The target is the LprI-like N-terminal domain-containing protein of Gammaproteobacteria, annotated as a lysozyme inhibitor: MKKYWLIIFVCLSFPSFAAKKVLDCDNPRNTLEINDCASLTLTSAQEELSKYLAASVEHNKKDPELVKAIEKAQKDWEVYMKAQCNAVYTQWREGTIRNVMALDCKTQLTKERTHDVWMHFLTYMDSTPPVLPEPSTYFKK

The starting design is a 91-residue minibinder: MSSEERALDFLRRLIVSFANSPDYGFRLRLRVRRKDGKPRYVIEIVNEDGEPLLDFRFRSERSAIRAVRRIERFARQFGLPAEVEFEDEEE

Computed backbone of the complex, before any changes:
């Protein structure tokens, strides 16, 4: 009777803990990892743009006409950025490099956009420090 | 900066990334693929295990050879092994 009780404790064992490979962007090993690393770079640039846009809206919140104009400019820029980088993707369609070329295009335009947003909406005409630090650009490493 | 120069600039940044991982190598493979008798010049980049990293096409053999030589020279500046293979492939 009590012997069968000890055998039922079998269901704990088998987790095949396959160690999840950590993405190492200093040493990507295949096309998927190269693309994943380029995607992470774009995501970081997009998060920075989102931060600077939010600061621009908050800094200018007492001028709703300006806030509306900032938001419209951003929407139109996103349409342009997607179209431009889709053209780059098409240009490179005959190679697996197409993905990183499109992602790099988006990263470049996103970093340039962040700097434009900062320059126009987060700086002053005098020596007053900017609302946020000058963001890095794609060409300035 | 031309589209070809942007692709080469990305590859240079990738090579710098590999330099932070000693003993990592790659090979450059220049292929000529023919379709309807017309050549297509493809550069492939593979790791030491032969797994594909990237490939892309050039319009001319001259452009492809120049790109391969520039990438190989740049990789040597970082002490990375770069081996060039030429293949002639028909479709």
């Amino acid at each position: 009777m009590k012997k069968y009780w000890l055998i039922i404790f079998v269901c704990l064992s088998f987790p095949s803990f396959a160690a999840k490979k950590v993405l190492d962007c200093d040493n990507p090993r295949n096309t998927l990892e190269i693309n994943d690393c380029a995607s992470l770079t774009l995501t970081s640039a997009q998060e920075e743009l989102s931060k600077y846009l939010a600061a621009s809206v908050e800094h200018n919140k007492k001028d709703p006409e300006l806030v509306k104009a900032i938001e419209k400019a951003q929407k139109d820029w996103e349409v342009y950025m997607k179209a431009q980088c889709n053209a780059v993707y098409t240009q490179w369609r005959e190679g697996t490099i197409r993905n990183v070329m499109a992602l790099d295009c988006k990263t470049q335009l996103t970093k340039e956009r962040t700097h434009d947003v900062w320059m126009h909406f987060l700086t002053y005409m005098d020596s007053t420090p900017p609302v946020l630090p000058e963001p890095s650009t794609y060409f300035k490493k | 900066m031309s589209s070809e120069e942007r692709a080469l600039d990305f590859l240079r940044r990738l090579i710098v990334s590999f330099a932070n991982s000693p003993d990592y190598g790659f090979r450059l493979r220049l292929r000529v693929r023919r379709k309807d008798g017309k050549p297509r010049y493809v550069i492939e980049i593979v790791n030491e295990d032969g797994e594909p990293l990237l490939d892309f096409r050039f319009r001319s053999e001259r452009s492809a050879i120049r790109a391969v030589r520039r990438i190989e020279r740049f990789a040597r500046q970082f002490g990375l092994p770069a081996e060039v293979e030429f293949e002639d492939e028909e479709e």

The site includes the target's Cys25–Asn30 loop, the helical Thr31 and Ile34, and the stretch from Gln91 to Gln108. The binder meets it mainly with its first helix and third strand. All structures and effects here come from comparing computer predictions, with nothing measured. Each step makes replacements in the parent, the best binder so far, and is judged against it.

Q: Are p.Phe10Ala, p.Leu53Phe and p.Asp55Asn together positive, negative or null for affinity?

A: Negative, the prediction says. In the parent, Phe10 rests on target Val100, Leu53 nestles against target Arg29, Asn30 and Ile34, and Asp55 hydrogen-bonds to target Thr96 and the Ile97 backbone. The variant cannot be placed reliably, so no one replacement takes the blame.

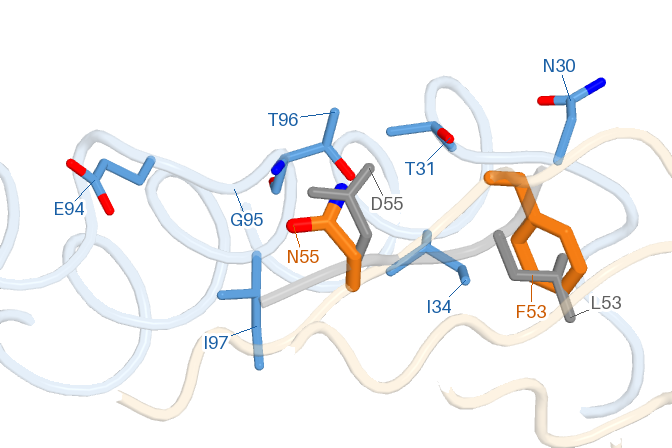
Replacements p.Leu53Phe and p.Asp55Asn are laid onto the parent's pose near target Ile34 and Thr96, with old side chains gray, new ones orange and target residues blue. In every panel, a dashed line is a polar contact in that particular model; the text follows the consensus of the predictions, so the two can differ.

Q: Before I order p.Arg13Leu with p.Asp55Ser, do they hurt binding?

A: Yes, predicted binding suffers. Leucine cannot reproduce Arg13's salt bridge to target Asp104 or its hydrogen bond to target Tyr138. That may matter, but position 55 changes too, and the pose is uncertain.

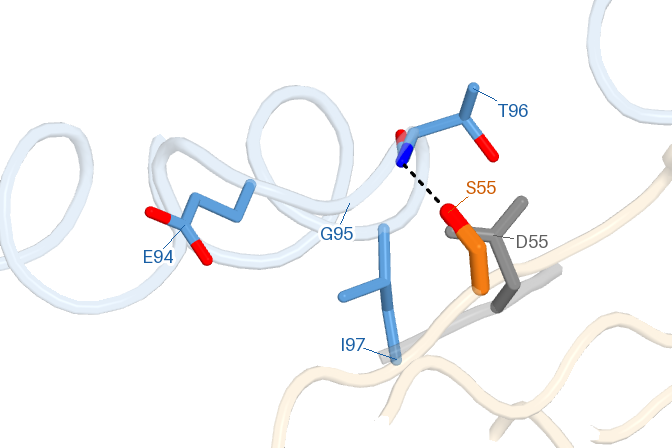
Replacement p.Asp55Ser is shown with target Glu94 to Ile97.

Q: Can I order p.Phe10Val without worrying about losing binding?

A: Yes, binding is expected to hold steady, though the parent stays. Valine trades target Val100 for target Met101 and Asp104, so a smaller nonpolar group apparently serves in this helix position.

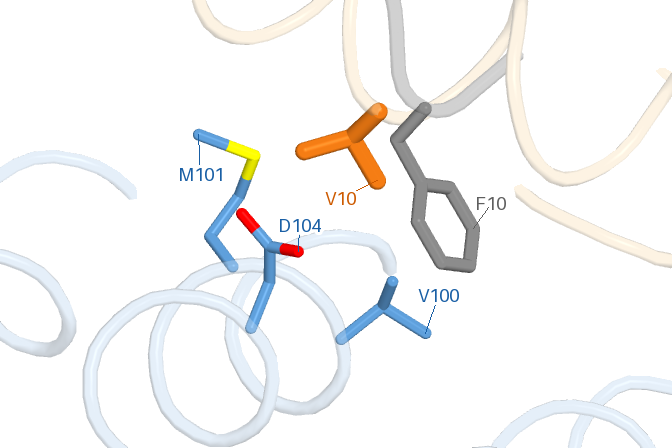
Replacement p.Phe10Val is shown with target Val100, Met101 and Asp104.

Q: Does p.Ser3Pro reduce affinity?

A: No, computed affinity increases, and this becomes the parent. A hydrogen bond to target Gln91 gives way to packing against it, while binder Arg6 and Ser17 lose hydrogen bonds. Proline fits well at the start of a helix and may steady this one.

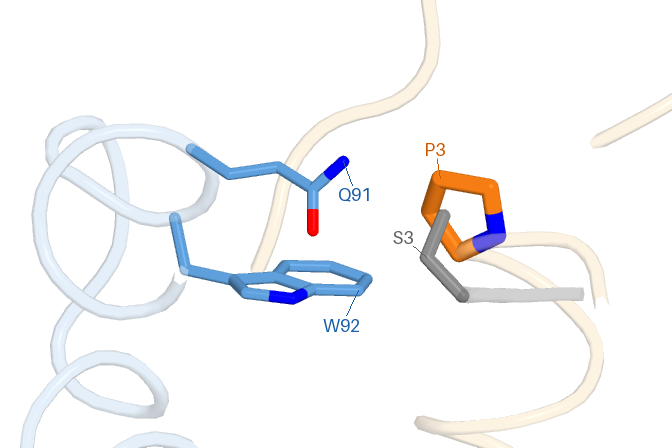
Replacement p.Ser3Pro is shown with target Gln91 and Trp92.

Q: Are p.Ala7Leu and p.Phe18Met likely to make the binder stickier?

A: Yes, stickier in the model, and both carry forward. Leu7 keeps alanine's contact with target Trp92 and also reaches target Ile97, plausibly filling that greasy patch better. Met18 only grazes target Pro28, where phenylalanine lay against it, and binder Ser17 gains a hydrogen bond to target Asp26. The credit cannot be divided.

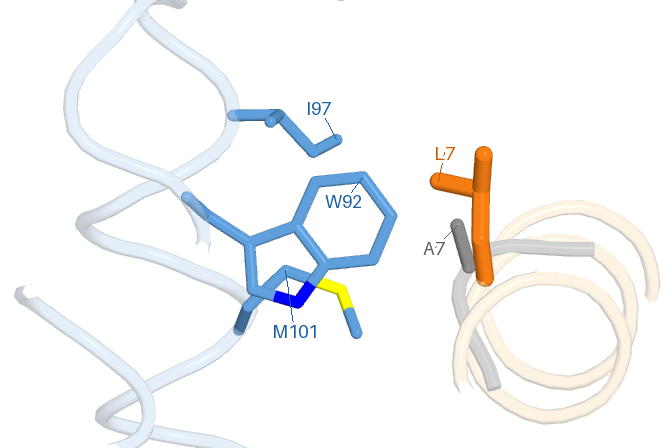
Replacement p.Ala7Leu is shown with target Trp92, Ile97 and Met101.

Q: Could p.Ser21Gly, p.Val42Tyr and p.Pro52Glu cost the binder some grip?

A: Yes, the modelled grip loosens. Gly21 loses serine's light touch on target Asp26 and Asn27, and Tyr42 brushes target Glu94. Glu52 retains the backbone bonds to target Thr31 and gains a hydrogen bond to target Thr96, while binder Asp55 loses one there. The two acids may compete.

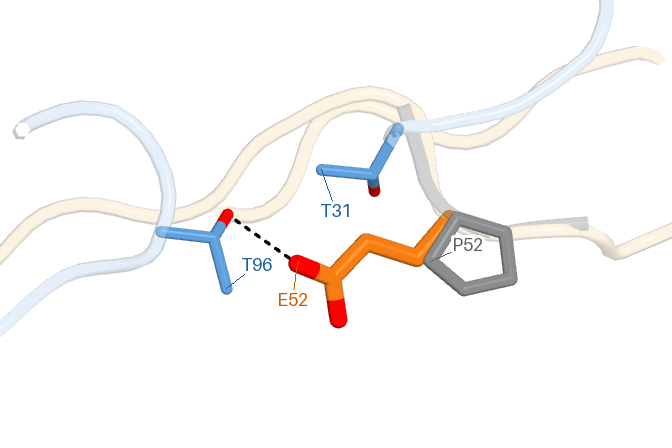
Replacement p.Pro52Glu is shown with target Thr31 and Thr96.

Q: How do p.Phe10His, p.Leu54Phe and p.Asp55Ile rate for affinity?

A: Strongly negative, by prediction, and no dependable pose emerges. Histidine makes position 10 more polar, phenylalanine may crowd Leu54's place against target Ile34 and Ile97, and isoleucine lacks Asp55's side-chain hydrogen bonding to target Thr96. Any could contribute.

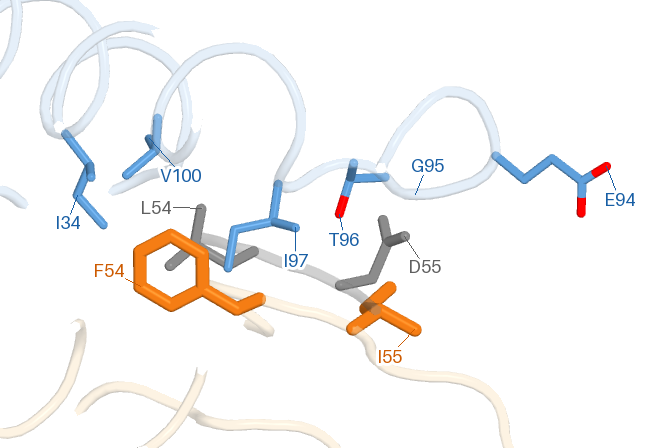
Replacements p.Leu54Phe and p.Asp55Ile are shown with target Ile34, Thr96 and Ile97.

Q: Before p.Arg12Tyr, p.Ser21Gly and p.Asp23Asn go on the order sheet, do they hurt binding?

A: No, they help predicted binding greatly and join the parent. Positions 12 and 23 make no lasting target contact before or after. Gly21 skims target Asp26, and binder Pro22 now settles against target Asn27. The loop may sit better, but these contacts hardly explain so large a gain.

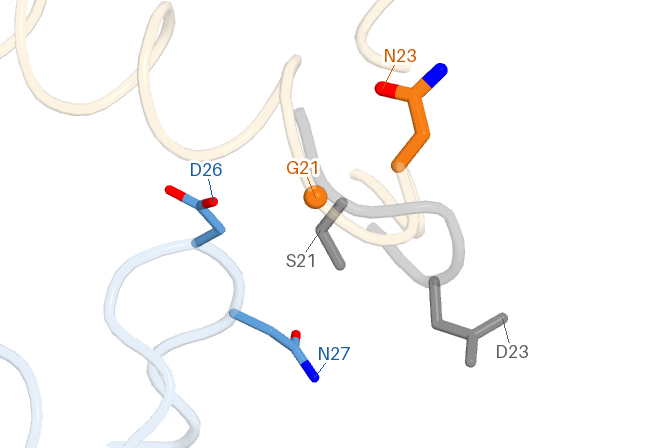
Replacements p.Ser21Gly and p.Asp23Asn are shown with target Asp26 and Asn27.

Q: Can I order p.Leu7Met, p.Asn20Arg and p.Glu87Val without risking binding?

A: Yes, binding is expected to improve, making this the new parent. Met7 keeps target Trp92 and exchanges Ile97 for Met101. Arg20 turns a faint contact with target Asp26 into a salt bridge, while position 87 stays off the interface. The charge pairing is a plausible contributor, untested alone.

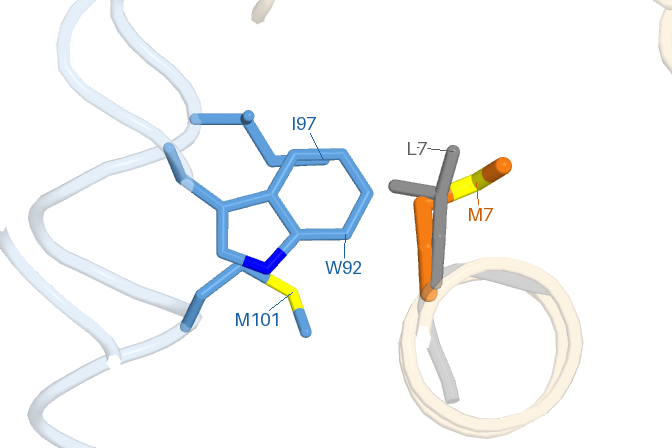
Replacement p.Leu7Met is shown with target Trp92, Ile97 and Met101.

Q: Does p.Arg57His lower affinity?

A: No, computed affinity seems steady, and the parent is kept. Like arginine, histidine leans on target Glu94 and hydrogen-bonds to its backbone, so a full positive charge looks unnecessary at this strand position.

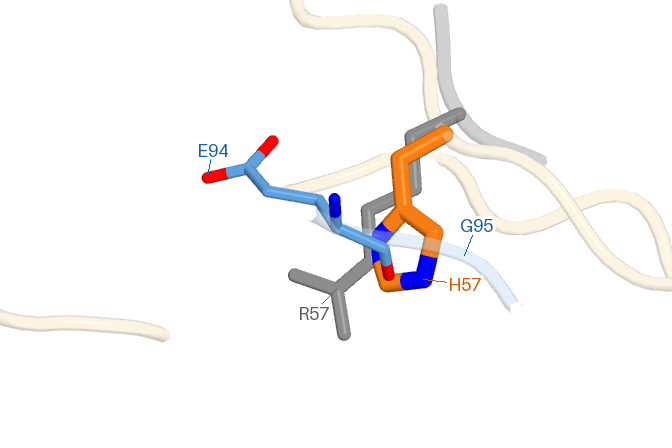
Replacement p.Arg57His is shown with target Glu94 and Gly95.

Q: Are p.Pro39Lys, p.Arg40Lys and p.Asp55Ser likely to add stickiness?

A: No, the binder is predicted to be less sticky. Position 39 stays clear of the target. Lys40 loses arginine's salt bridge to target Glu94, though binder Arg57 forms one in place of its bond to that residue's backbone. Ser55 preserves the hydrogen bonds but no longer sits snugly against target Gly95 and Thr96. Either loss could matter.

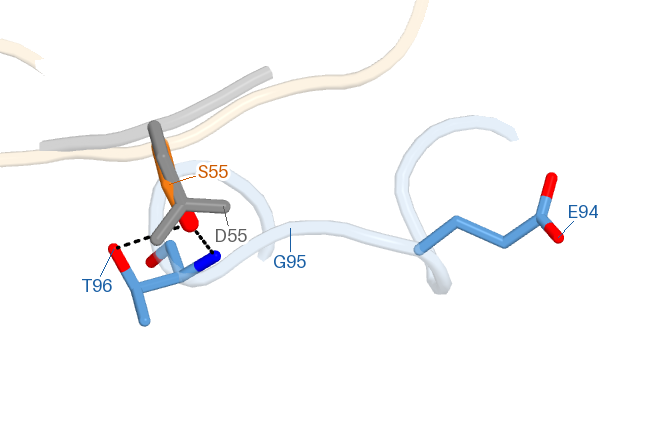
Replacement p.Asp55Ser is shown with target Glu94, Gly95 and Thr96.

Q: Could p.Leu53Phe alone cost some grip?

A: Yes, the modelled grip loosens sharply, and the binder's placement becomes uncertain. Leucine fits against target Arg29, Asn30 and Ile34 while its backbone bonds to target Thr31. A rigid aromatic ring is probably too bulky there, which could also account for the first step's result.

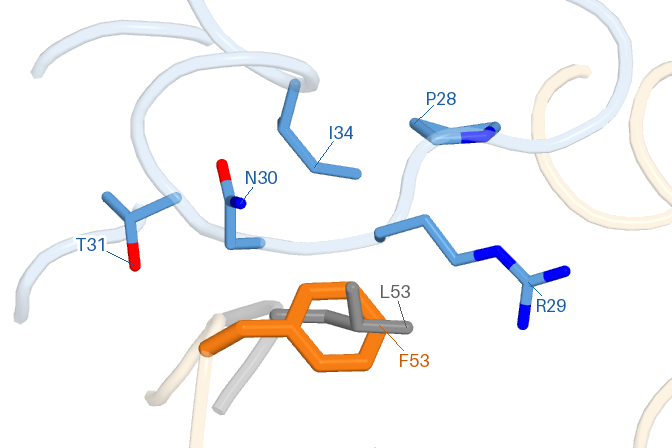
Replacement p.Leu53Phe is shown with target Pro28 to Thr31 and Ile34.

Q: Is p.Pro52Glu with p.Asp55Ser positive, negative or null for affinity?

A: Strongly negative in the prediction. Glu52 keeps its bonds to target Thr31 and adds packing and a hydrogen bond at target Thr96, while Ser55 loses aspartate's close fit there. The added contacts do not compensate, perhaps because proline's rigidity helps position the strand that follows.

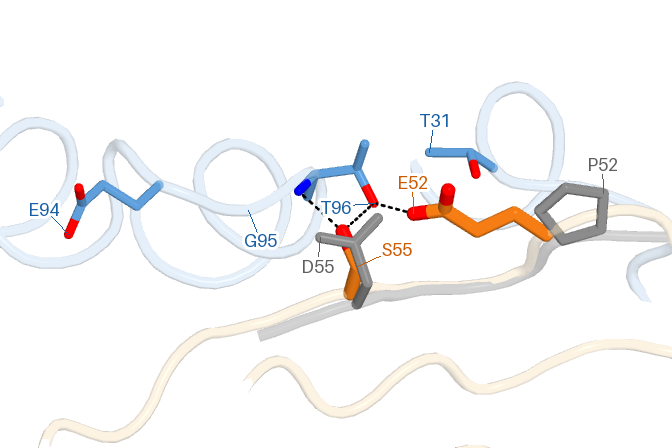
Replacements p.Asp55Ser and p.Pro52Glu are shown with target Thr31 and Thr96.

Q: Before I order p.Phe10Thr, does it hurt binding?

A: Yes, computed binding suffers. Threonine leaves target Val100 for Met101 and adds a hydrogen bond to target Asp104. Similarly sized valine is tolerated in an earlier parent, so polarity is a likelier problem than size: the hydroxyl may cost more to bury than its bond repays.

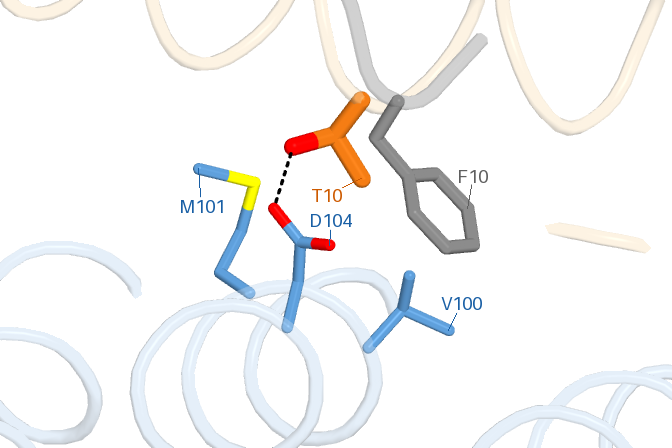
Replacement p.Phe10Thr is shown with target Val100, Met101 and Asp104.

Q: Can I order p.Ile43Ala with p.Asp55Ser without losing binding?

A: No, binding is expected to drop steeply. Ser55 loses packing and a hydrogen bond at target Thr96. Position 43, in the second strand, has no stable target contact, yet salt bridges from binder Arg40 to target Glu94 and binder Glu48 to target Arg29 vanish. Alanine may weaken the sheet supporting them.

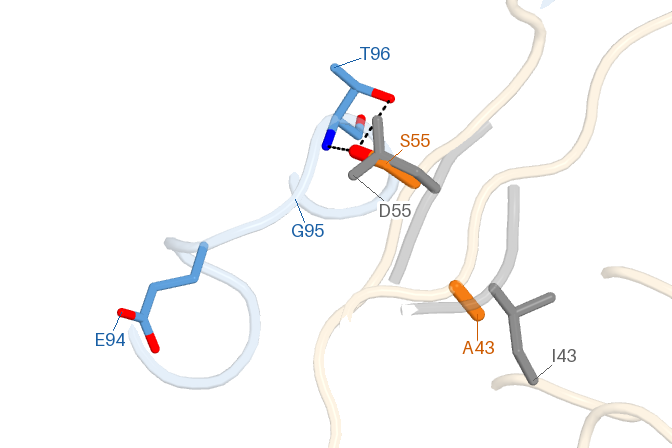
Replacements p.Asp55Ser and p.Ile43Ala are shown with target Glu94, Gly95 and Thr96.

Q: Do p.Ser17Arg and p.Asp55Ser reduce affinity?

A: Yes, predicted affinity decreases. Arg17 swaps serine's hydrogen bonds to target Cys25 and Asp26 for packing and a salt bridge to Asp26, which binder Arg20 already engages. Ser55 again loses the fit against target Gly95 and Thr96. Their separate effects are unknown.

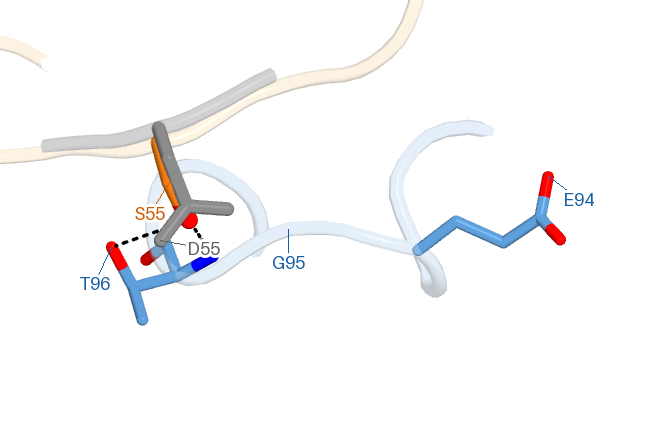
Replacement p.Asp55Ser is shown with target Glu94, Gly95 and Thr96.

Q: Are p.Ser17Arg, p.Asp55Ser and p.Glu89Lys likely to make the binder stickier?

A: No, it is modelled as far less sticky. Ser55 behaves as in the previous step, and Arg17 hydrogen-bonds to the target's Cys25 backbone, but neither Arg17 nor Arg20 now forms a salt bridge with target Asp26. Lys89, the only difference from that step, lies off the interface, so its apparent cost is presumably indirect.

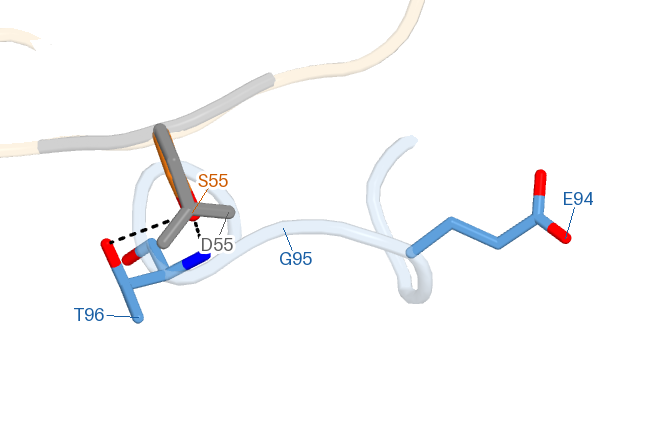
Replacement p.Asp55Ser is shown with target Glu94, Gly95 and Thr96.

The best design carries p.Ser3Pro, p.Ala7Met, p.Arg12Tyr, p.Phe18Met, p.Asn20Arg, p.Ser21Gly, p.Asp23Asn and p.Glu87Val, and is predicted to bind far better than the start, with a confidently modelled interface: MSPEERMLDFLYRLIVSMARGPNYGFRLRLRVRRKDGKPRYVIEIVNEDGEPLLDFRFRSERSAIRAVRRIERFARQFGLPAEVEFVDEEE

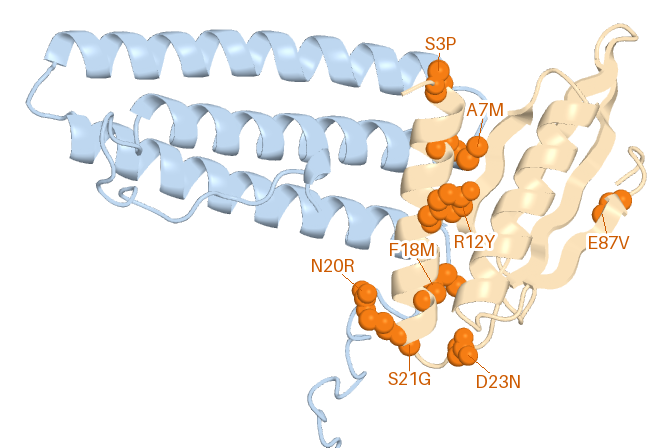
The whole final complex shows the target pale blue, the binder pale orange and side chains differing from the start as orange spheres.

For this target, the predictions favor a binder strand that makes backbone hydrogen bonds with target Thr31, Thr96 and Ile97. Binder Pro52 leads into it, Leu53, Leu54 and Phe56 cover target Ile34, Ile97 and Trp92, and Asp55 fits against target Gly95 and Thr96. Position 57 accepts arginine or histidine.

On the binder's helix, they favor proline at 3 and nonpolar side chains at 7 and 10, facing target Trp92, Val100 and Met101. Binder Arg13, Arg20 and Arg40 meet the target's acidic Asp104, Asp26 and Glu94, while binder Glu48 and Asp49 meet target Arg29.

The clearest things to avoid are phenylalanine at binder position 53 and threonine at 10. Every variant replacing Asp55 or Pro52 also fares worse, though always alongside other replacements, so the predictions favor keeping both.